A nanobody against a Corynebacterium N-acetyltransferase

A phenylalanine stands beside a proline on a helix of the target, an N-acetyltransferase from Corynebacterium, presenting an aromatic ring to the nanobody designed against it. All structures and binding effects described here are model predictions, not experimental findings.

The target sequence, possibly one domain of the protein: MTLVDKKNNDVSVSRNEAESRYEITYADAAKPAGFAEYLINDNDRIFYHTEIDDQFGGRGLASILVGEALKDTFPSGQVVVGLCPFVKGHVEKKGYDGAYRDGTKDDMAFIREMKR

The starting nanobody: EVQLVESGGGLVQPGGSLRLSCAASGRIPINYTLGWFRQAPGKGRELVASIMWASDITYYPDSVEGRFTISRDNAKRMVYLQMNSLRAEDTAVYYCAAAKGIDLIDRAAYWGQGTQVTVSS

Predicted complex (target, then binder):
């Protein structure tokens, strides 16, 4: 709850299970400033798309969002699959103590099939 | 805003090859996918190849797999489509397209003007 963007404005990260995504939201905002989408295949949590609303760019939100999403995922024991470039980049730069692998063509095929 | 310009279309004999190019304006965000659609007369547009801008993950429908290859050069902001073993049914206007995410089929936000490919004896 004490997360702040680069301009010292309060944000929070939550998991929206109904939409299968993590959301980052400014305090008192009615809707999220950005989100990180995932789908689960067996024990894989496949992060396939991360987006920050353009009006909030340059504030470090994607890093906060992905970092909190990975912290939330760690206790589940699932494998984080970095199909999304933001998640892959985060793990490469900052590490991750849980199980991780890069996304593949097969993961993309799974996501495309499930989003039909 | 991303602007896309295709080139490389033309007339080619069956069995021949052709390479299409797509030049993108400005910086392309890493969460984009670029690709190629085609539209034959009287038909809808169909996706023929896509590639993620930040990785080498590609997609091809069965109709072109093994014959078409998409590639990218991020430094030049270029996407290419190498078309080999061309058939008459590959005749179409080919469009470069781009969208956020991994899915171009229903969500391409930016389109080029198109380049004609004609495969004929």
């Amino acid at each position: 709850m004490t997360l702040v963007d680069k301009k010292n404005n309060d944000v929070s990260v939550s998991r929206n299970e109904a939409e299968s995504r993590y959301e980052i939201t400014y305090a008192d905002a009615a809707k999220p400033a950005g989100f990180a989408e995932y789908l689960i295949n067996d024990n894989d949590r496949i992060f396939y798309h991360t987006e920050i609303d353009d009006q909030f760019g340059g504030r470090g939100l994607a890093s906060i969002l992905v970092g909190e999403a990975l912290k939330d995922t760690f206790p589940s024991g699932q494998v984080v699959v970095g199909l999304c470039p933001f998640v892959k980049g985060h793990v490469e730069k900052k590490g991750y103590d849980g199980a991780y692998r890069d996304g593949t063509k097969d993961d993309m095929a799974f996501i495309r099939e499930m989003k039909r | 805003e991303v602007q896309l310009v295709e080139s490389g279309g033309g007339l080619v004999q069956p069995g021949g090859s052709l390479r299409l190019s797509c030049a993108a304006s400005g910086r392309i965000p890493i969460n984009y996918t670029l690709g190629w659609f085609r539209q034959a007369p009287g038909k809808g547009r169909e996706l023929v190849a896509s590639i993620m801008w930040a990785s080498d993950i590609t997609y091809y429908p069965d109709s072109v797999e093994g014959r078409f290859t998409i590639s990218r050069d991020n430094a030049k902001r270029m996407v290419y489509l190498q078309m080999n073993s061309l058939r008459a049914e590959d005749t179409a206007v080919y469009y470069c397209a781009a969208a956020k995410g991994i899915d171009l089929i229903d969500r391409a936000a930016y389109w080029g003007q198109g380049t004609q490919v004609t495969v004929s004896s």

Numbering runs sequentially along each chain rather than following an antibody scheme. Besides that pair, Pro85 and Phe86, the target's site includes strand residues Tyr48 to Glu51 and a helical stretch bearing Met108, Ile111 and Arg112. Each mutant of the binder is made from the running best and compared with it.

The first mutation is p.Asn31Gly in CDR1, where the asparagine rests against the target's His49 and Phe86 and hydrogen-bonds to the backbone of Thr50. Predicted affinity falls sharply, and the starting design stays. The mutant has no reliable docked position. Glycine can supply neither the packing nor a side-chain hydrogen bond, so an anchor has probably been lost.

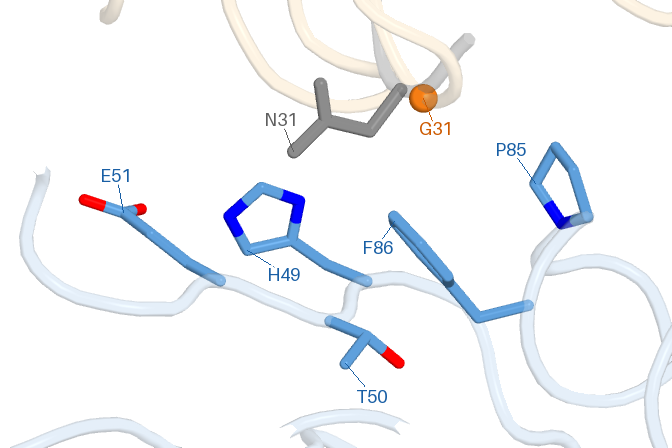
The p.Asn31Gly mutation near the target's His49, Thr50 and Phe86, with the old side chain gray, the new one orange and target residues blue. These views use one predicted model apiece and draw its polar contacts as dashes; the text goes by what most predictions agree on, which may be fewer bonds.

In CDR2, p.Tyr59Val replaces a ring that lies against the target's Arg112. Predicted binding is essentially unchanged, and the mutation is not kept. Valine still reaches Arg112, suggesting that a modest nonpolar surface is enough here.

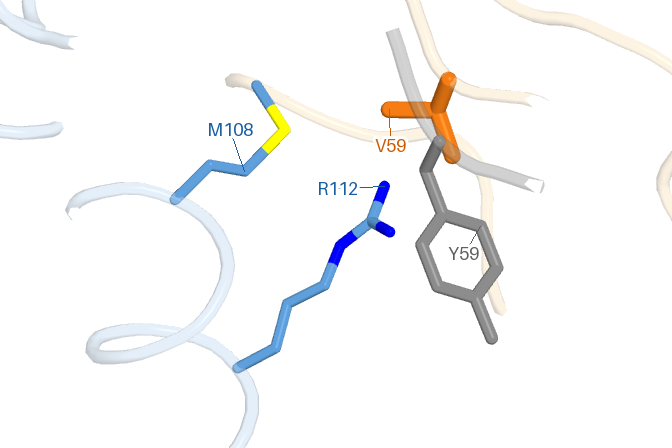
The p.Tyr59Val mutation with the target's Met108 and Arg112.

The CDR3 mutation p.Lys100Tyr removes a lysine that forms a salt bridge with the target's Glu51. It is predicted to weaken binding severely and is discarded. The model cannot place this mutant with confidence. A neutral, bulky ring is probably a poor substitute for a flexible cation beside an acidic side chain.

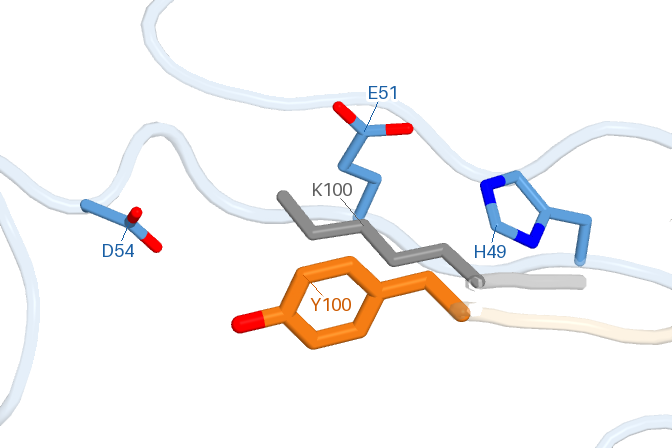
The p.Lys100Tyr mutation with the target's His49, Glu51 and Asp54.

Back in CDR1, p.Ile30Arg changes the residue covering the target's Pro85 and Phe86. The predicted effect is strongly negative, so isoleucine stays. No dependable complex emerges, plausibly because these nonpolar rings offer nothing to offset the cost of burying arginine's charge.

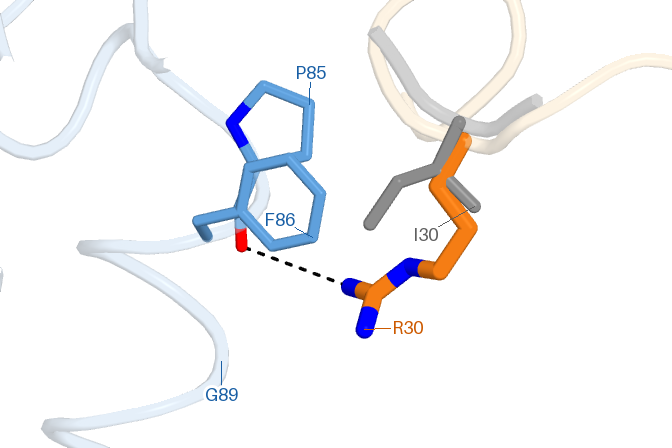
The p.Ile30Arg mutation with the target's Pro85, Phe86 and Gly89.

With p.Ile102Tyr, the change falls on a CDR3 residue nestled against the target's Tyr48, Met108 and Ile111. Predicted affinity holds about level, and the running best stands. Tyrosine touches the same residues, while the binder's Lys100 gains a salt bridge to the target's Asp54. The patch seems to accommodate extra bulk without rewarding it.

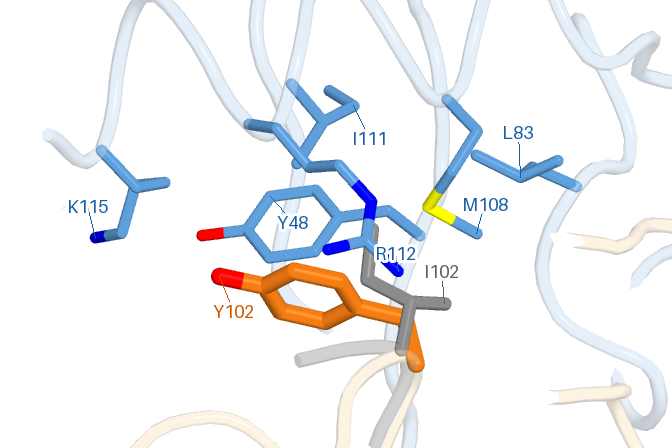
The p.Ile102Tyr mutation with target residues including Tyr48, Met108 and Ile111.

The mutation p.Tyr59Phe takes only the hydroxyl from the ring that meets the target's Arg112. The predicted effect is neutral, and tyrosine is retained. Phenylalanine keeps the contact, so the hydroxyl appears to contribute little in this design.

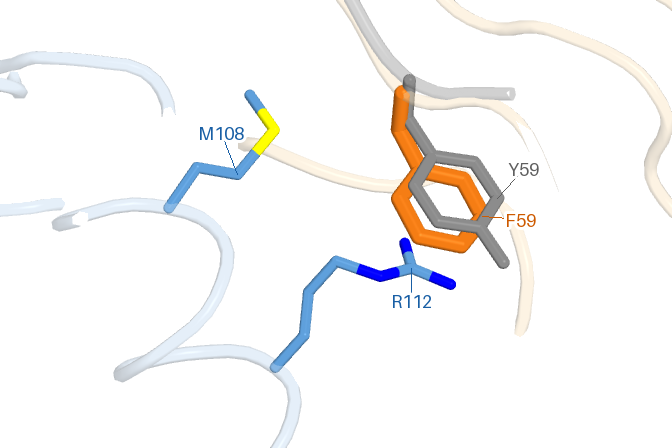
The p.Tyr59Phe mutation with the target's Met108 and Arg112.

Next, p.Ile102Pro replaces the isoleucine touching the target's Tyr48, Met108 and Ile111. This is expected to enhance affinity, and the mutant becomes the running best. Proline keeps Tyr48 and Met108 and exchanges Ile111 for His49. Elsewhere, the binder's Met52 loses the target's Met108, and Lys100 pairs with the target's Asp54. That salt bridge also appeared with tyrosine at 102, without benefit, so a likelier explanation is that proline's ring restrains CDR3 in a shape suited to the site.

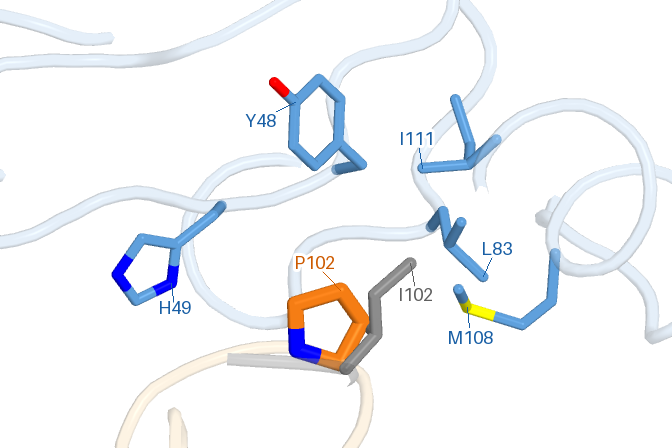
The p.Ile102Pro mutation with target residues including Tyr48, His49, Met108 and Ile111.

On this new background, p.Asn31Gly again removes the side chain that meets the target's His49 and Phe86 and the backbone of Thr50. It is predicted to impair binding greatly and is dropped. Glycine only grazes Pro85 and Phe86, and the hydrogen bond is gone. The binder's Met52 settles against Pro85, but apparently cannot make up the loss.

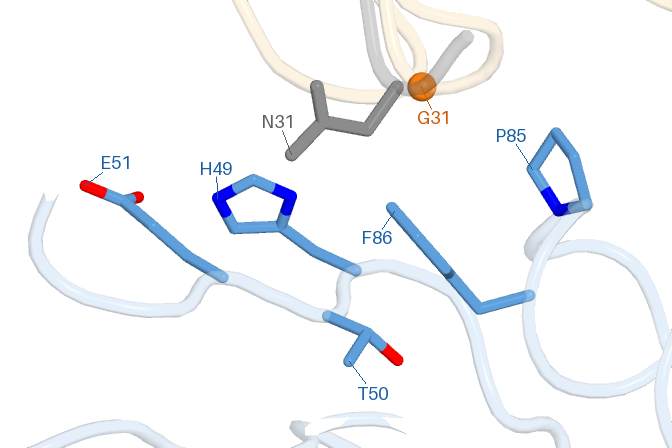
The p.Asn31Gly mutation with target residues including His49, Thr50, Pro85 and Phe86.

In CDR3, p.Leu104Lys puts a charge in place of a leucine with no persistent target contact. Predicted affinity rises, making this the running best. The lysine forms a salt bridge with the target's Glu37. The binder's Met52 now meets Leu83 and Met108, while its Pro102 leaves His49. The binder's Asp103 loses a salt bridge to Arg112 and sits near the like-charged Glu37. Lysine may help by offsetting that cluster of negative charge, though the other shifts cloud the explanation.

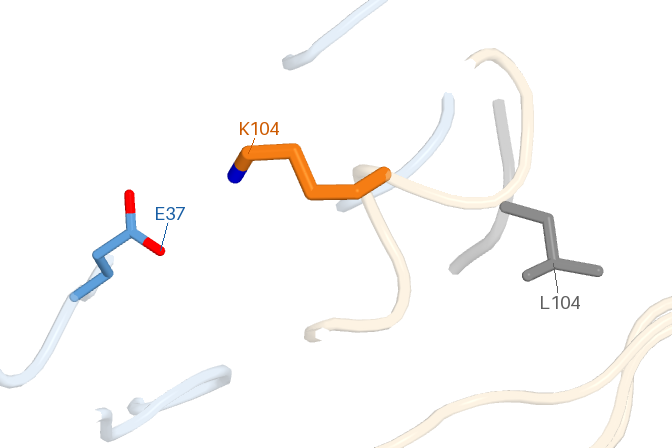
The p.Leu104Lys mutation with the target's Glu37, the old binder laid onto the new pose.

The CDR2 mutation p.Ala54Ser adds a hydroxyl to a small residue resting on the target's Pro85. Predicted binding scarcely moves, and the mutation is set aside. Serine keeps that contact, and the binder's Ile57 picks up the target's Gly103. Either small side chain seems to fit.

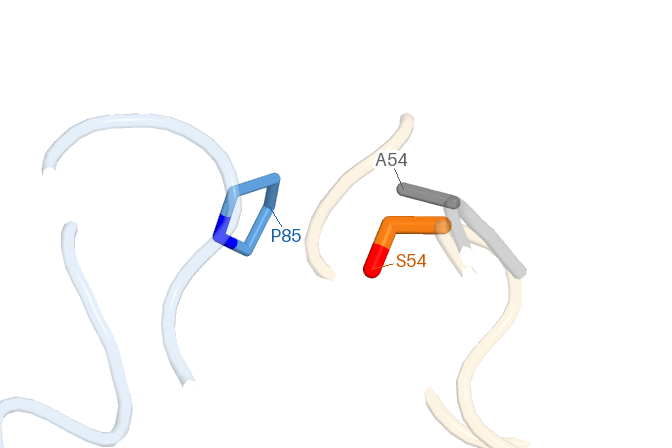
The p.Ala54Ser mutation with the target's Pro85.

Nearby, p.Thr58Ser trims a residue that only brushes the target's Lys105 and Met108. No real change in affinity is expected, so threonine stays. Serine is just as peripheral, which probably explains the indifference. The binder's Tyr59 gains contact with Met108 and its Arg107 hydrogen-bonds to the backbone of the target's Lys115, without evident benefit.

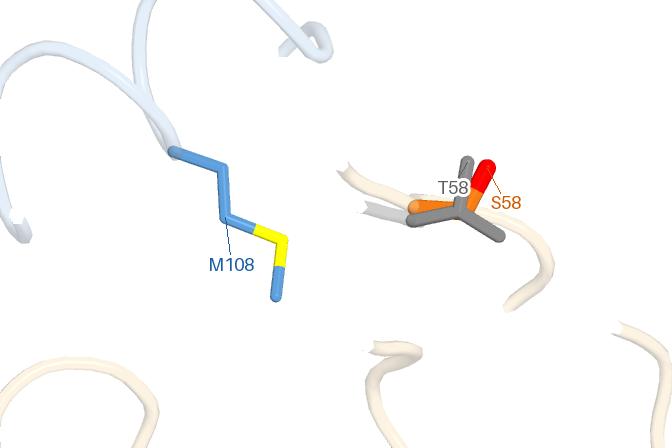
The p.Thr58Ser mutation with the target's Met108.

One mutant combines p.Thr33Val, at a CDR1 residue with no lasting target contact, and p.Tyr59Val, at the ring beside the target's Arg112. The predicted effect is neutral, and neither is adopted. Both valines reach the target's Met108, and Val59 also touches its Ala109. The binder's Pro102 shifts from Met108 to Ile111 and its Ile105 meets Arg112, but Ile57 loses the target's Thr104 and the Lys104 salt bridge to Glu37 disappears. Gains and losses may simply cancel.

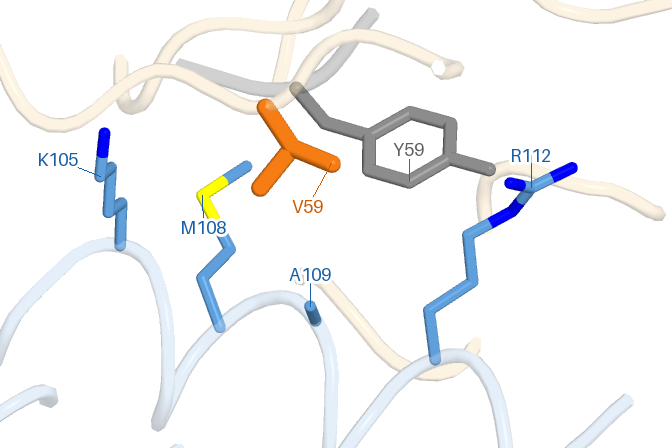
The p.Tyr59Val mutation with the target's Lys105, Met108, Ala109 and Arg112.

Another pairs p.Asn31Gly, at the asparagine contacting the target's His49, Thr50 and Phe86, with p.Ala109Glu, at a CDR3 residue with no steady target contact. Together they are expected to reduce affinity, and both are rejected. Glycine barely reaches His49 and Pro85, and the glutamate finds no partner. The backbone of the binder's Lys100 gains a hydrogen bond to His49, while Lys104 loses Glu37. The earlier glycine mutants make position 31 the likely cause, although the glutamate's own effect is untested.

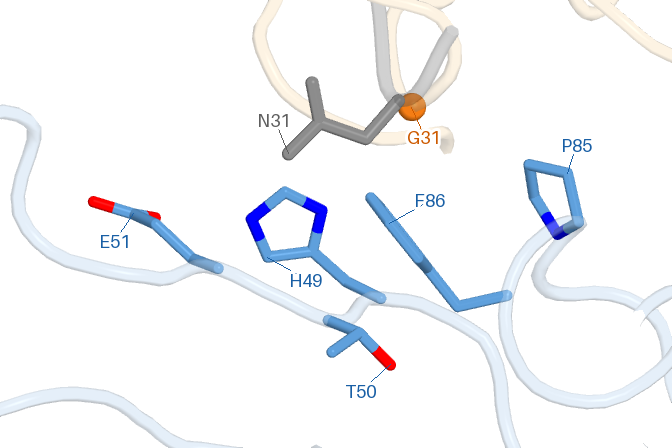
The p.Asn31Gly mutation with target residues including His49, Thr50 and Pro85.

The mutations p.Ala54Pro and p.Gly101Asn alter the alanine on the target's Pro85 and a CDR3 glycine that skims His49. Predicted affinity falls steeply, leaving the running best in place. No convincing binding mode is found. Proline might distort CDR2, or asparagine might crowd a spot suited to glycine, but this mutant cannot separate the two.

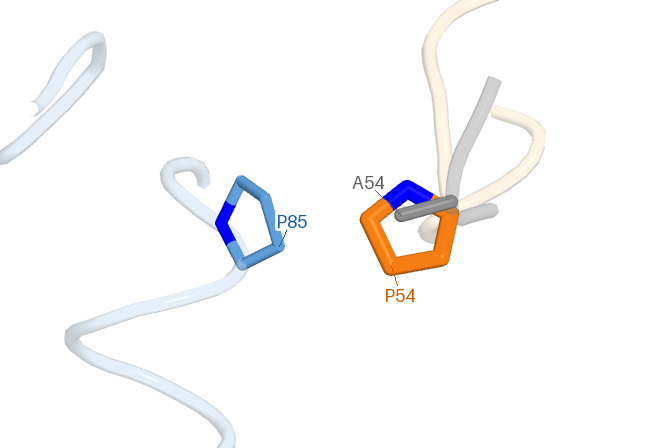
The p.Ala54Pro mutation with the target's Pro85, the mutant laid onto the earlier design's pose.

Adjacent CDR3 residues change in p.Lys100His and p.Gly101His; the lysine lies against the target's Glu51 in a salt bridge, and the glycine lightly touches His49. The pair is predicted to weaken binding drastically and is not carried forward. The docking is again too uncertain to interpret. Histidine is shorter than lysine and mostly uncharged at neutral pH, so a lost salt bridge is plausible, as is crowding at 101.

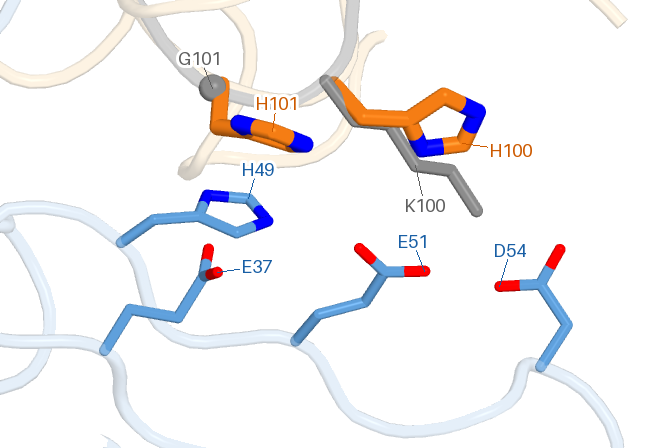
The p.Lys100His and p.Gly101His mutations with the target's Glu37, His49, Glu51 and Asp54.

Now p.Thr33Val, at the threonine lacking a steady contact, is combined with p.Ala54Ser, at the alanine on the target's Pro85. This mutant is predicted to improve binding and takes over as the running best. Val33 packs against the target's Met108, and Ser54 stays on Pro85. The binder's Tyr59 hydrogen-bonds to Arg112, Pro102 gains Ile111 and Ile57 gains the target's Gly103, though Lys104 loses Glu37. Replacing threonine's hydroxyl with a methyl should suit a methionine neighbor. Still, serine alone was neutral and valine was never tried alone, so the gain may require both.

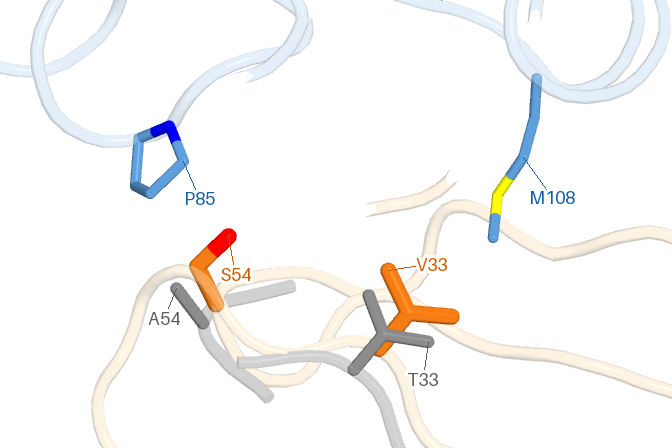
The p.Ala54Ser and p.Thr33Val mutations with the target's Pro85 and Met108.

The reversion p.Pro102Ile replaces the proline now lying against the target's Tyr48 and Ile111. The predicted effect is negative, so proline stays. Isoleucine touches Leu83, Met108, Ile111 and Arg112 but leaves Tyr48, while the binder's Val33 loses Met108 and its Ile57 loses the target's Thr104. As before, loop shape seems to matter more here than the reach of the side chain.

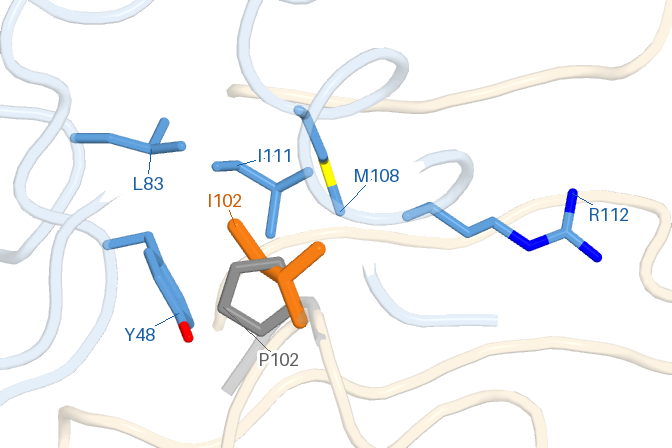
The p.Pro102Ile mutation with the target's Tyr48, Leu83, Met108, Ile111 and Arg112.

The best design overall carries p.Thr33Val, p.Ala54Ser, p.Ile102Pro and p.Leu104Lys. Its interface is modelled with confidence, and it is predicted to bind far more strongly than the starting nanobody.

Its sequence: EVQLVESGGGLVQPGGSLRLSCAASGRIPINYVLGWFRQAPGKGRELVASIMWSSDITYYPDSVEGRFTISRDNAKRMVYLQMNSLRAEDTAVYYCAAAKGPDKIDRAAYWGQGTQVTVSS

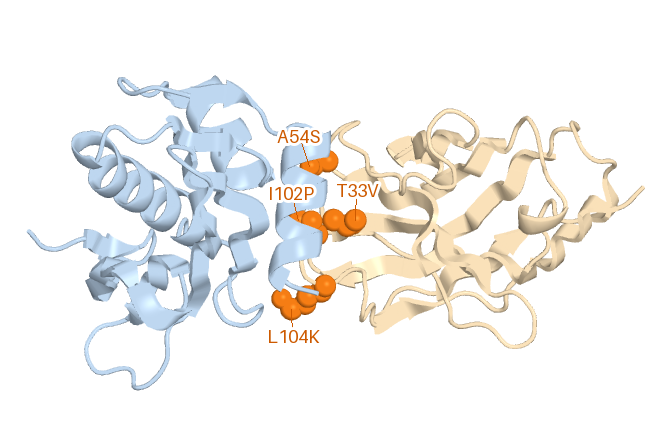
The whole final complex, with the target pale blue, the binder pale orange and side chains that differ from the start as orange spheres.

For this target, the predictions favor a binder that keeps nonpolar Ile30 on Pro85 and Phe86, Asn31 hydrogen-bonded to the backbone of Thr50, and positively charged Lys100 paired with Glu51. They prefer proline at binder position 102, against the target's Tyr48 and Ile111, to isoleucine or tyrosine. Lysine is favored over leucine at binder position 104, although its salt bridge to Glu37 does not persist in the final model. Around the target's Met108, the favored design places nonpolar Val33, Met52 and Ile57, with the valine supported only in combination with a small serine at 54. Binder positions 58 and 59 look more forgiving.

The predictions argue against arginine at binder position 30, glycine at 31 and tyrosine at 100. They also disfavor proline at 54 combined with asparagine at 101, and histidines at 100 and 101 together, so Gly101 is prudently left alone, though it was never changed in isolation.